# Shaping a nanobody against a DUF4183 protein

The target is a DUF4183 domain-containing protein from Bacillales: MINTPKRLYVNLPGTTITTAYTVPALTTTIVKNIHIANNTSVVSTVTIHLVPFGQTAANSNKIIASYPVKPNDSISVDLSSVLHSGDTIQVSQGTASAISVYISGVECV

The starting binder is a 115-residue nanobody: QLQLVESGGGLVQAGGSMRLSCAASRNIDDYTTGWHRQAPGKQRELVAKIRDETTNYADSVKGRFTISRDNTKNTVYLQMNSLKVEDTAVYYCAAADSYTYKSYWGQGTQVTVSS

Folding the sequences together gives this model.
Amino acid sequence: MINTPKRLYVNLPGTTITTAYTVPALTTTIVKNIHIANNTSVVSTVTIHLVPFGQTAANSNKIIASYPVKPNDSISVDLSSVLHSGDTIQVSQGTASAISVYISGVECV
Amino acid sequence: QLQLVESGGGLVQAGGSMRLSCAASRNIDDYTTGWHRQAPGKQRELVAKIRDETTNYADSVKGRFTISRDNTKNTVYLQMNSLKVEDTAVYYCAAADSYTYKSYWGQGTQVTVSS
């Protein structure tokens, strides 16, 4: 088994839920940290799902639910969430181009 | 770019044996290769994987299934012995690039184990 620390996602999510990361074949991913920053002077929300393969984003797999991020501020969430091949991280924000998201983890092949 | 073609699936009685093959379109030395399966209504699961000399198996198949690789033929094999009805699934060959982790998948082959 080879364990590789990796940037799983670094971007500004859209206002509709979209896939940020898909776990590769033959791989288990441990999500370790989600760092979220509001780059604007107004509050914006962030939503994050960890979606098992074959499912869609829904309340049953939502782990951050429209959480308000203060203007010009950031939050950091430490995790040890296990994802299997084909599982996804899906993200959205409430305000266009306001929130940046940096997701770190380990891919175990 | 990397293409994977499975063969060997079909119908077999419980207790029987079957061998799946997966031919790769090019050299696979820098890939982890293996098999996933998905039974109806269940999540897809890892069955076995191989890189170099290292193998890994799902607990449910240990001792019954053997993964191997022929580097001269760029082919990955799954020998399935002592088959059980719960082994019924679509089996997918897969490869992950050891450097980029980009995934490549075969189209799947049905294995049906009858009692």

The site includes the target's Pro24–Ala25–Leu26 loop, strand residues such as Ile2, Thr27, Glu107 and Val109, and Phe53 and Ser85 in other loops. The binder meets it with framework residues and all three complementarity-determining regions (CDRs). Numbering is sequential along each chain, with no antibody scheme applied.

All structures and outcomes here are computed, and none is measured. Each candidate changes binder residues in the baseline, the best design so far.

## 1. Arg51→Ser

What's the verdict on Arg51→Ser?

Unfavourable, with weaker predicted binding. Arg51, in CDR2, rests against the target's Ile2, whereas the serine candidate has no reliable pose. Serine may be too short to replace arginine's long side chain. The starting design remains the baseline.

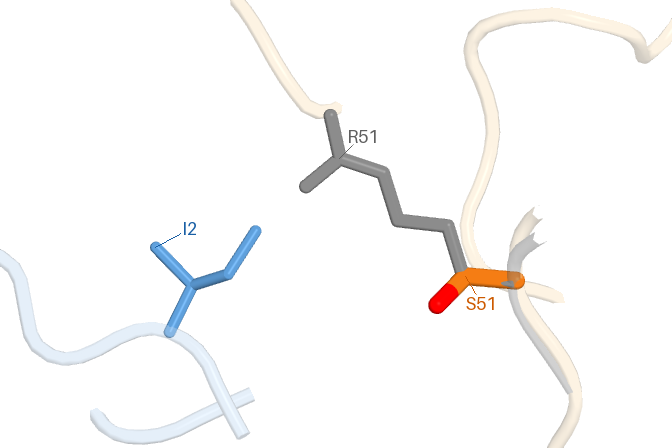
Arg51→Ser is overlaid on the baseline pose, with the old side chain gray, the new one orange and the target's Ile2 blue. Dashes in these pictures mark polar contacts in a single prediction; the text counts only contacts that most of the models share.

## 2. Ser103→Gly

How is binding affected by Ser103→Gly?

Negatively, in the prediction. Ser103, in CDR3, lies against the target's Pro24 and Ala25 and hydrogen-bonds to the Ala25 backbone. With glycine, the binder cannot be placed confidently, perhaps because the hydroxyl is gone and the loop is more flexible. Serine stays.

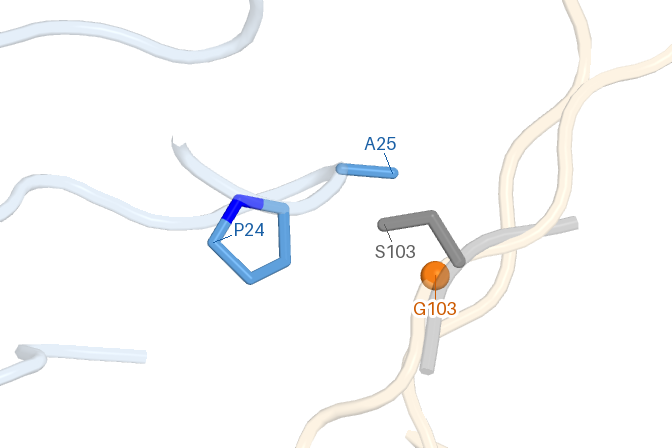
Ser103→Gly is shown beside the target's Pro24 and Ala25.

## 3. Thr54→Ile + Ala95→Met + Tyr101→Met

Does Thr54→Ile + Ala95→Met + Tyr101→Met weaken or strengthen the binder's grip?

It greatly strengthens the predicted grip. In CDR3, Tyr101 hydrogen-bonds to the target's Thr4 and touches Pro24, Glu107 and Val109. Met101 gives up that bond and settles against the target's Pro24, Thr27 and Val109, a patch that may suit a flexible, nonpolar side chain.

Position 95, also in CDR3, only grazes the target's Ala25 and Leu26 before and after. Position 54, in CDR2, loses a faint contact with the target's Met1. The contacts point toward Met101, but no single change can be credited. All three enter the new baseline.

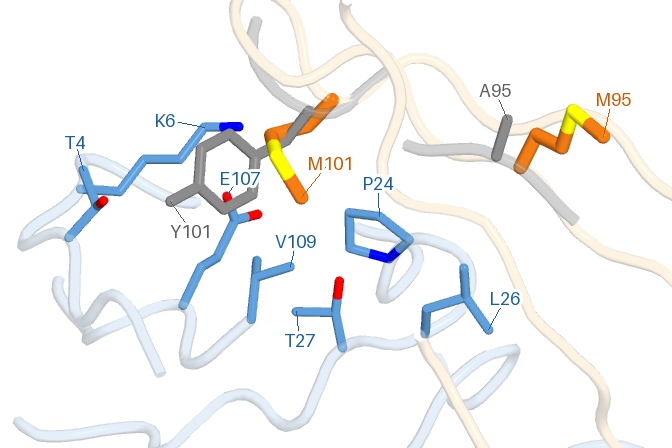
Tyr101→Met and Ala95→Met appear with the target's Thr4, Lys6, Pro24, Leu26, Thr27, Glu107 and Val109.

## 4. Thr33→Pro + Gly34→Asp + Ala94→Leu

Does Thr33→Pro + Gly34→Asp + Ala94→Leu give better affinity than the baseline has?

No, much poorer predicted affinity. The target's Leu26 sits against Ala94 of CDR3 and brushes Thr33 and Gly34 of CDR1, while the candidate has no dependable pose. Proline could distort the backbone, aspartate could bury a charge, and leucine could crowd the target. These causes cannot be separated, and none of the changes is kept.

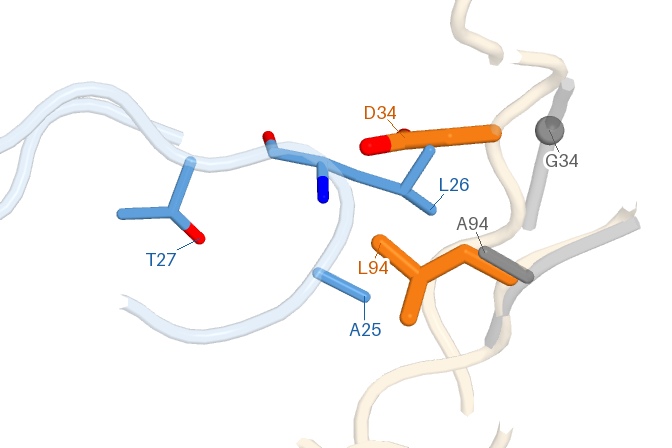
Ala94→Leu and Gly34→Asp are overlaid on the baseline pose near the target's Ala25, Leu26 and Thr27.

## 5. Gly34→Tyr

What's the verdict on Gly34→Tyr?

Very unfavourable, with much weaker binding expected. Gly34 makes only slight contact with the target's Leu26, yet tyrosine here leaves the binder's placement uncertain. Glycine probably provides room for that leucine, which an aromatic ring would take away. The baseline keeps Gly34.

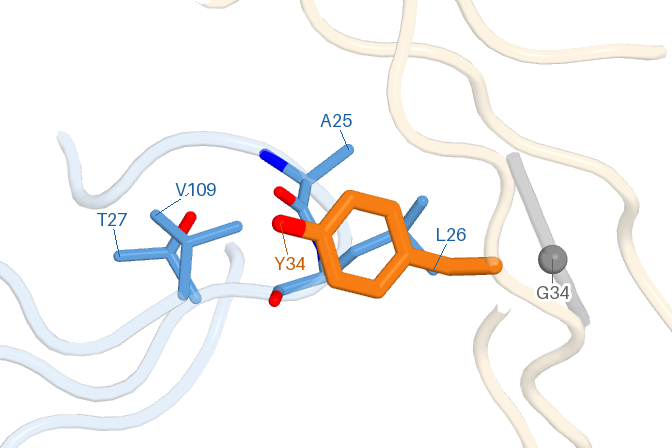
Gly34→Tyr is drawn on the baseline pose with the target's Ala25, Leu26, Thr27 and Val109.

## 6. Arg51→Met

How is binding affected by Arg51→Met?

It isn't, really, according to the prediction. Arginine's contact with the target's Ile2 disappears, and methionine finds no lasting replacement. Neither that contact nor the positive charge seems essential, so a long, flexible side chain may be enough. With no clear gain, Arg51 stays.

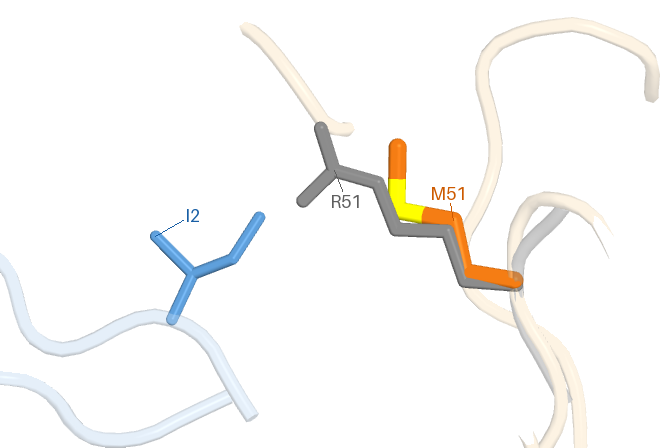
Arg51→Met is shown with the target's Ile2.

## 7. Arg51→Trp

Does Arg51→Trp weaken or strengthen the grip on the target?

It sharply weakens the modelled grip. Where arginine reaches the target's Ile2, tryptophan yields no trustworthy arrangement. Since methionine loses that contact harmlessly, the likelier problem is tryptophan's broad, rigid ring system. The baseline stands.

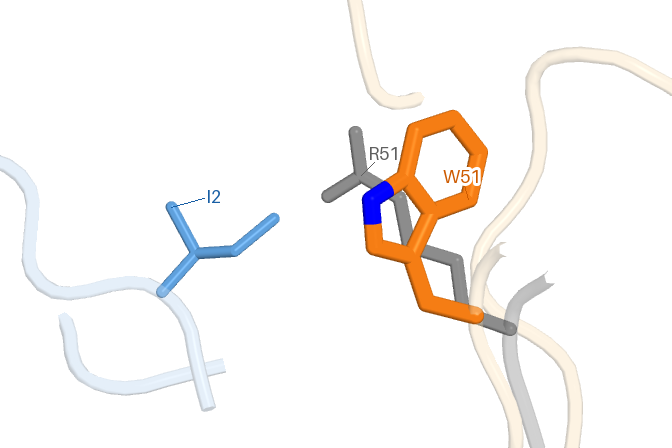
Arg51→Trp appears beside the target's Ile2.

## 8. Gly34→Glu + Arg51→Asp + Asn56→Trp

Does Gly34→Glu + Arg51→Asp + Asn56→Trp improve on the baseline's affinity?

No, computed affinity is far poorer. In the baseline, Gly34 skims the target's Leu26, Arg51 meets its Ile2, and Asn56 of CDR2 grazes its Met1. The candidate has no convincing pose. Glutamate's bulk and charge beside a leucine are a plausible cause, though either other change could contribute. All are dropped.

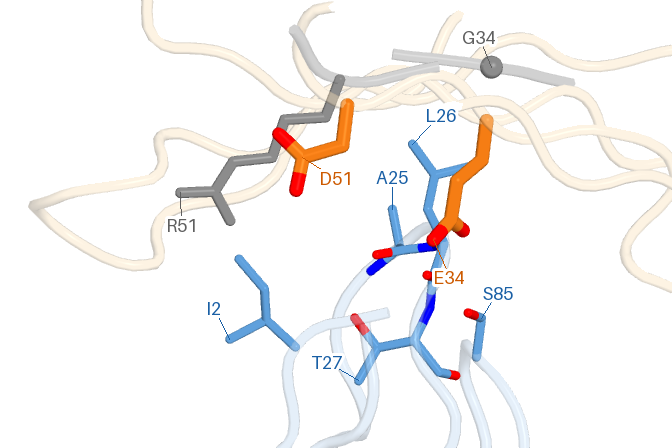
Gly34→Glu and Arg51→Asp are overlaid on the baseline pose with the target's Ile2, Ala25, Leu26, Thr27 and Ser85.

## 9. Thr33→Ile + Gly34→Leu + Ser103→His

What's the verdict on Thr33→Ile + Gly34→Leu + Ser103→His?

Strongly unfavourable, with far weaker predicted binding. Thr33 and Gly34 lightly touch the target's Leu26, and Ser103 hydrogen-bonds to its Ala25 backbone. Enlarging all three leaves no reliable complex, possibly through crowding around the target loop, but their shares are unknown. The baseline is unchanged.

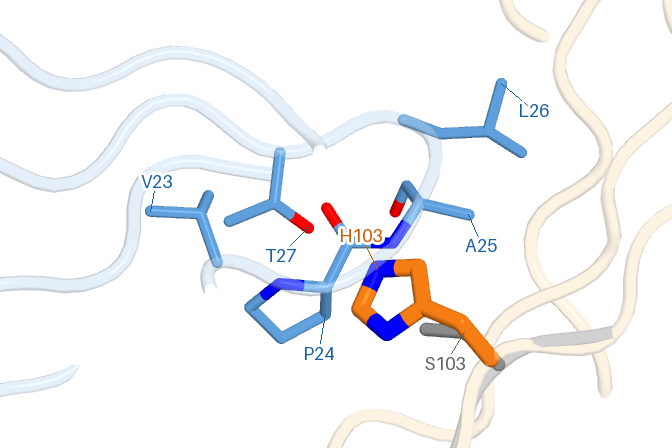
Ser103→His is drawn on the baseline pose beside target residues Val23 through Thr27.

## 10. Thr33→Ser

How is binding affected by Thr33→Ser?

Hardly at all, as modelled. Both residues make only glancing contact with the target's Leu26. Serine keeps the hydroxyl and loses a methyl group that apparently adds little to the interface. The baseline retains threonine.

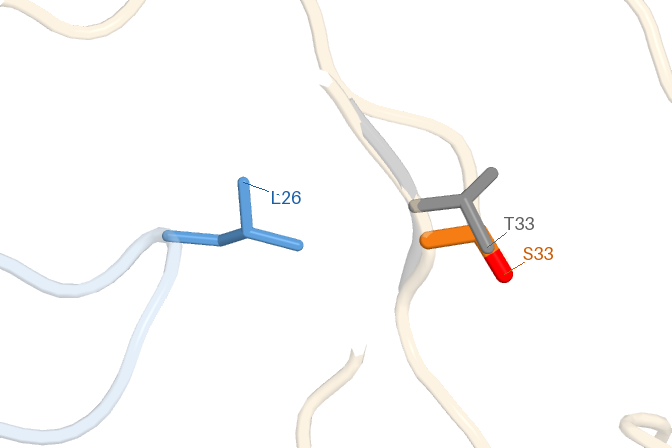
Thr33→Ser is shown near the target's Leu26.

## 11. Tyr31→Phe + Met95→Ala + Met101→Tyr

Does Tyr31→Phe + Met95→Ala + Met101→Tyr loosen or tighten the grip?

It greatly loosens the predicted grip. Position 31, in CDR1, has no persistent target contact either way, and position 95 still just brushes the target's Ala25 and Leu26. Met101 lies against the target's Pro24, Thr27 and Val109, whereas tyrosine turns to the more polar Thr4, Lys6 and Glu107.

Because Ile54 is still present, this suggests that one or both methionines drive the gain in candidate 3. The contacts favour Met101, although effects from positions 95 and 31 cannot be excluded. The baseline holds.

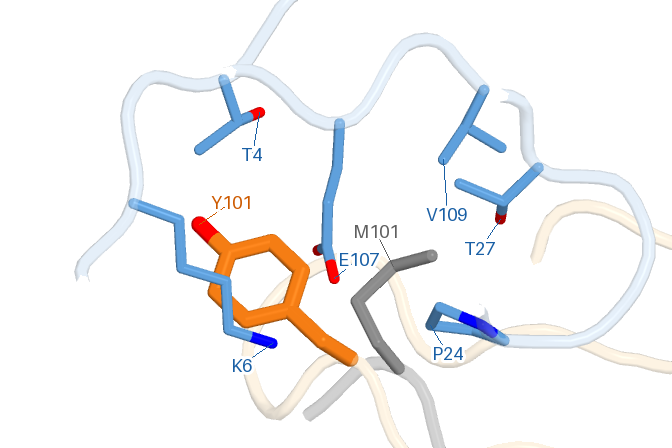
Met101→Tyr appears with the target's Thr4, Lys6, Pro24, Thr27, Glu107 and Val109.

## 12. Thr32→Val

Does Thr32→Val give better affinity than the baseline has?

Yes, better predicted affinity. This CDR1 position nestles against the target's Leu26 and Val109 before and after. Valine has nearly threonine's shape, with a methyl replacing the hydroxyl. It probably preserves the fit while avoiding the cost of putting a polar group against nonpolar neighbours. Val32 joins the baseline.

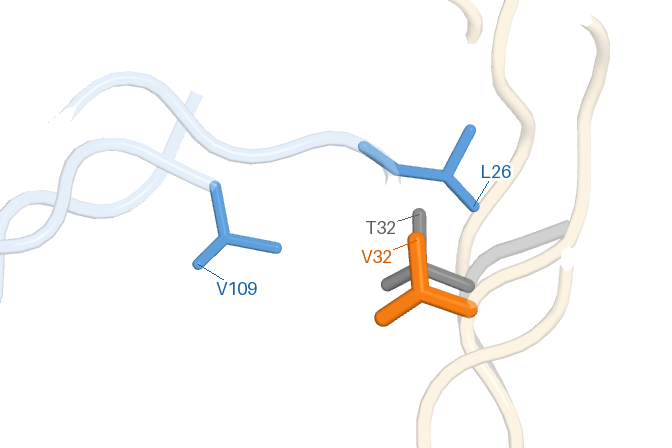
Thr32→Val is shown with the target's Leu26 and Val109.

## 13. Ser103→Phe

What's the verdict on Ser103→Phe?

Very unfavourable, with much weaker computed binding. Serine sits against the target's Ala25 and hydrogen-bonds to its backbone, while the phenylalanine candidate cannot be positioned reliably. The ring cannot replace a hydroxyl's bond and is probably too large. Together with the glycine result, this suggests a need for a small polar side chain. Ser103 stays.

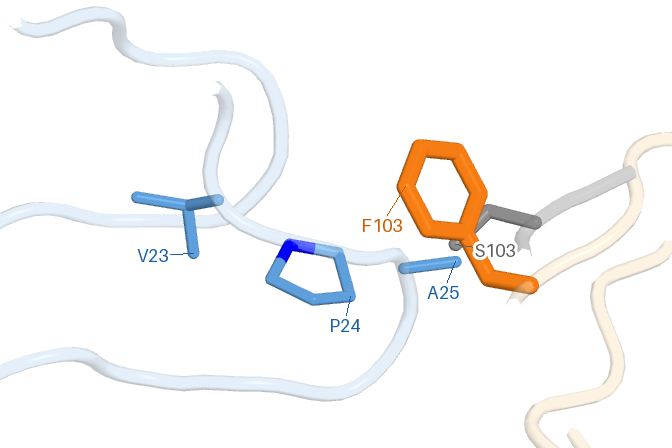
Ser103→Phe appears beside the target's Val23, Pro24 and Ala25.

## 14. Val32→Ala + Gly34→Ala + Ala96→Asp

How is binding affected by Val32→Ala + Gly34→Ala + Ala96→Asp?

Very negatively, in the prediction. Val32 contacts the target's Leu26 and Val109, Gly34 grazes that leucine, and Ala96 of CDR3 brushes the target's Ala25. No dependable pose emerges after the changes. Lost packing at 32, crowding at 34 or a poorly placed charge at 96 could each be responsible. None is carried forward.

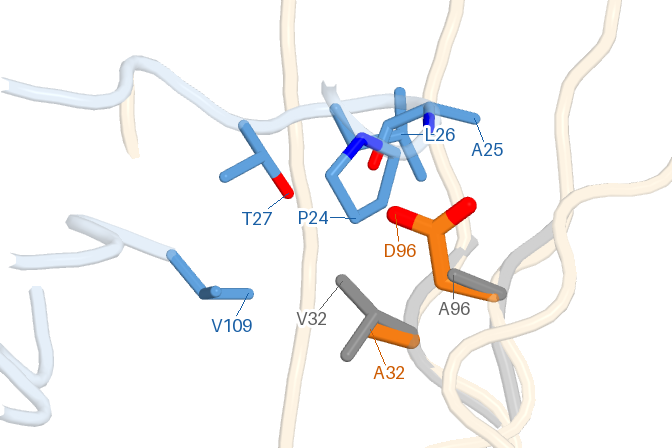
Val32→Ala and Ala96→Asp are overlaid on the baseline pose with the target's Pro24 through Thr27 and Val109.

## 15. Gly34→Met + Lys49→Leu + Arg51→Tyr

Does Gly34→Met + Lys49→Leu + Arg51→Tyr weaken or strengthen the grip?

It is expected to weaken it severely. Lys49, in CDR2, lies along the target's Leu26 and hydrogen-bonds to its backbone, a bond that leucine's side chain cannot form. The other changes add bulk near the target's Leu26 and a ring near its Ile2. With the resulting pose uncertain, all three remain suspects, and the baseline stands.

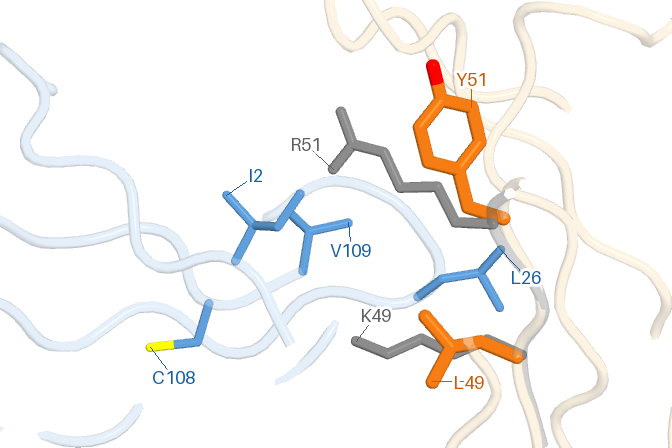
Lys49→Leu and Arg51→Tyr are drawn on the baseline pose with the target's Ile2, Leu26, Cys108 and Val109.

## 16. Val32→Asp

Does Val32→Asp improve on the baseline's affinity?

No, predicted affinity is much poorer. Valine fits against the target's Leu26 and Val109, whereas aspartate scarcely contacts either. A carboxylate is costly to remove from water, and these nonpolar partners probably offer nothing in return. This fits the order of valine over threonine over aspartate. Val32 is kept.

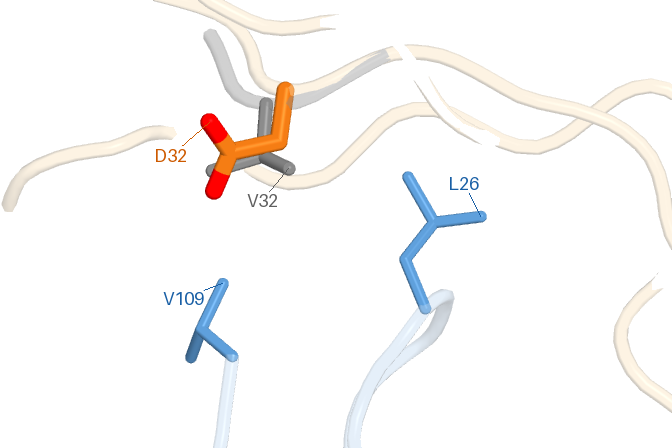
Val32→Asp is shown with the target's Leu26 and Val109.

## What this target wants from a binder

The best design carries Thr32→Val + Thr54→Ile + Ala95→Met + Tyr101→Met: QLQLVESGGGLVQAGGSMRLSCAASRNIDDYVTGWHRQAPGKQRELVAKIRDEITNYADSVKGRFTISRDNTKNTVYLQMNSLKVEDTAVYYCAMADSYTMKSYWGQGTQVTVSS

It is predicted to bind far better than the starting design, with moderate confidence in the modelled interface.

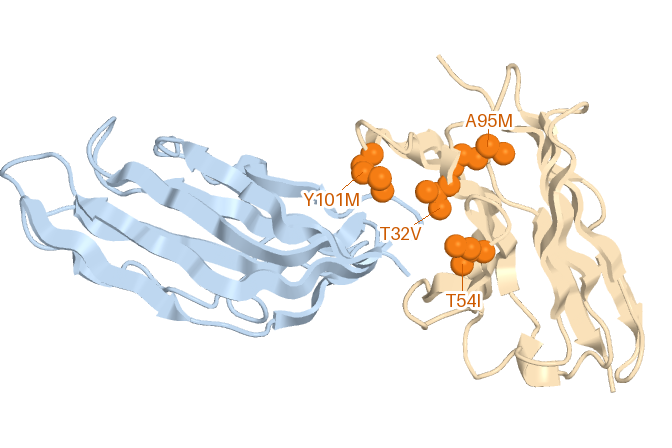
The whole final complex shows the target in pale blue, the binder in pale orange and the changed side chains as orange spheres.

The predictions favour a binder that cradles the target's Leu26. The binder's Val32, His36, Leu46, Lys49 and Ala94 surround it, with His36 and Lys49 hydrogen-bonding to its backbone. Nearby, Ser103 bonds to the target's Ala25 backbone, Trp105 meets the target's Ala25 and Ser85, and Arg44 meets its Phe53. Of these binder positions, only 32 and 103 are changed singly, so the others' importance is inferred mainly from contacts.

Nonpolar side chains are favoured toward the target's Val109: valine at binder position 32 and, less certainly, methionine at 101, whose benefit is not separated from that of Met95. Close to the target loop, the preference is for small residues, with glycine at binder position 34 and serine at 103. Position 51 appears to suit a long, flexible side chain, and 33 accepts threonine or serine.

The predictions argue against aspartate at 32, bulk at 34, serine or tryptophan at 51, and glycine or a large ring at 103. They favour matching the target's nonpolar surface while leaving room for its loop and preserving the hydrogen bonds to that loop's backbone.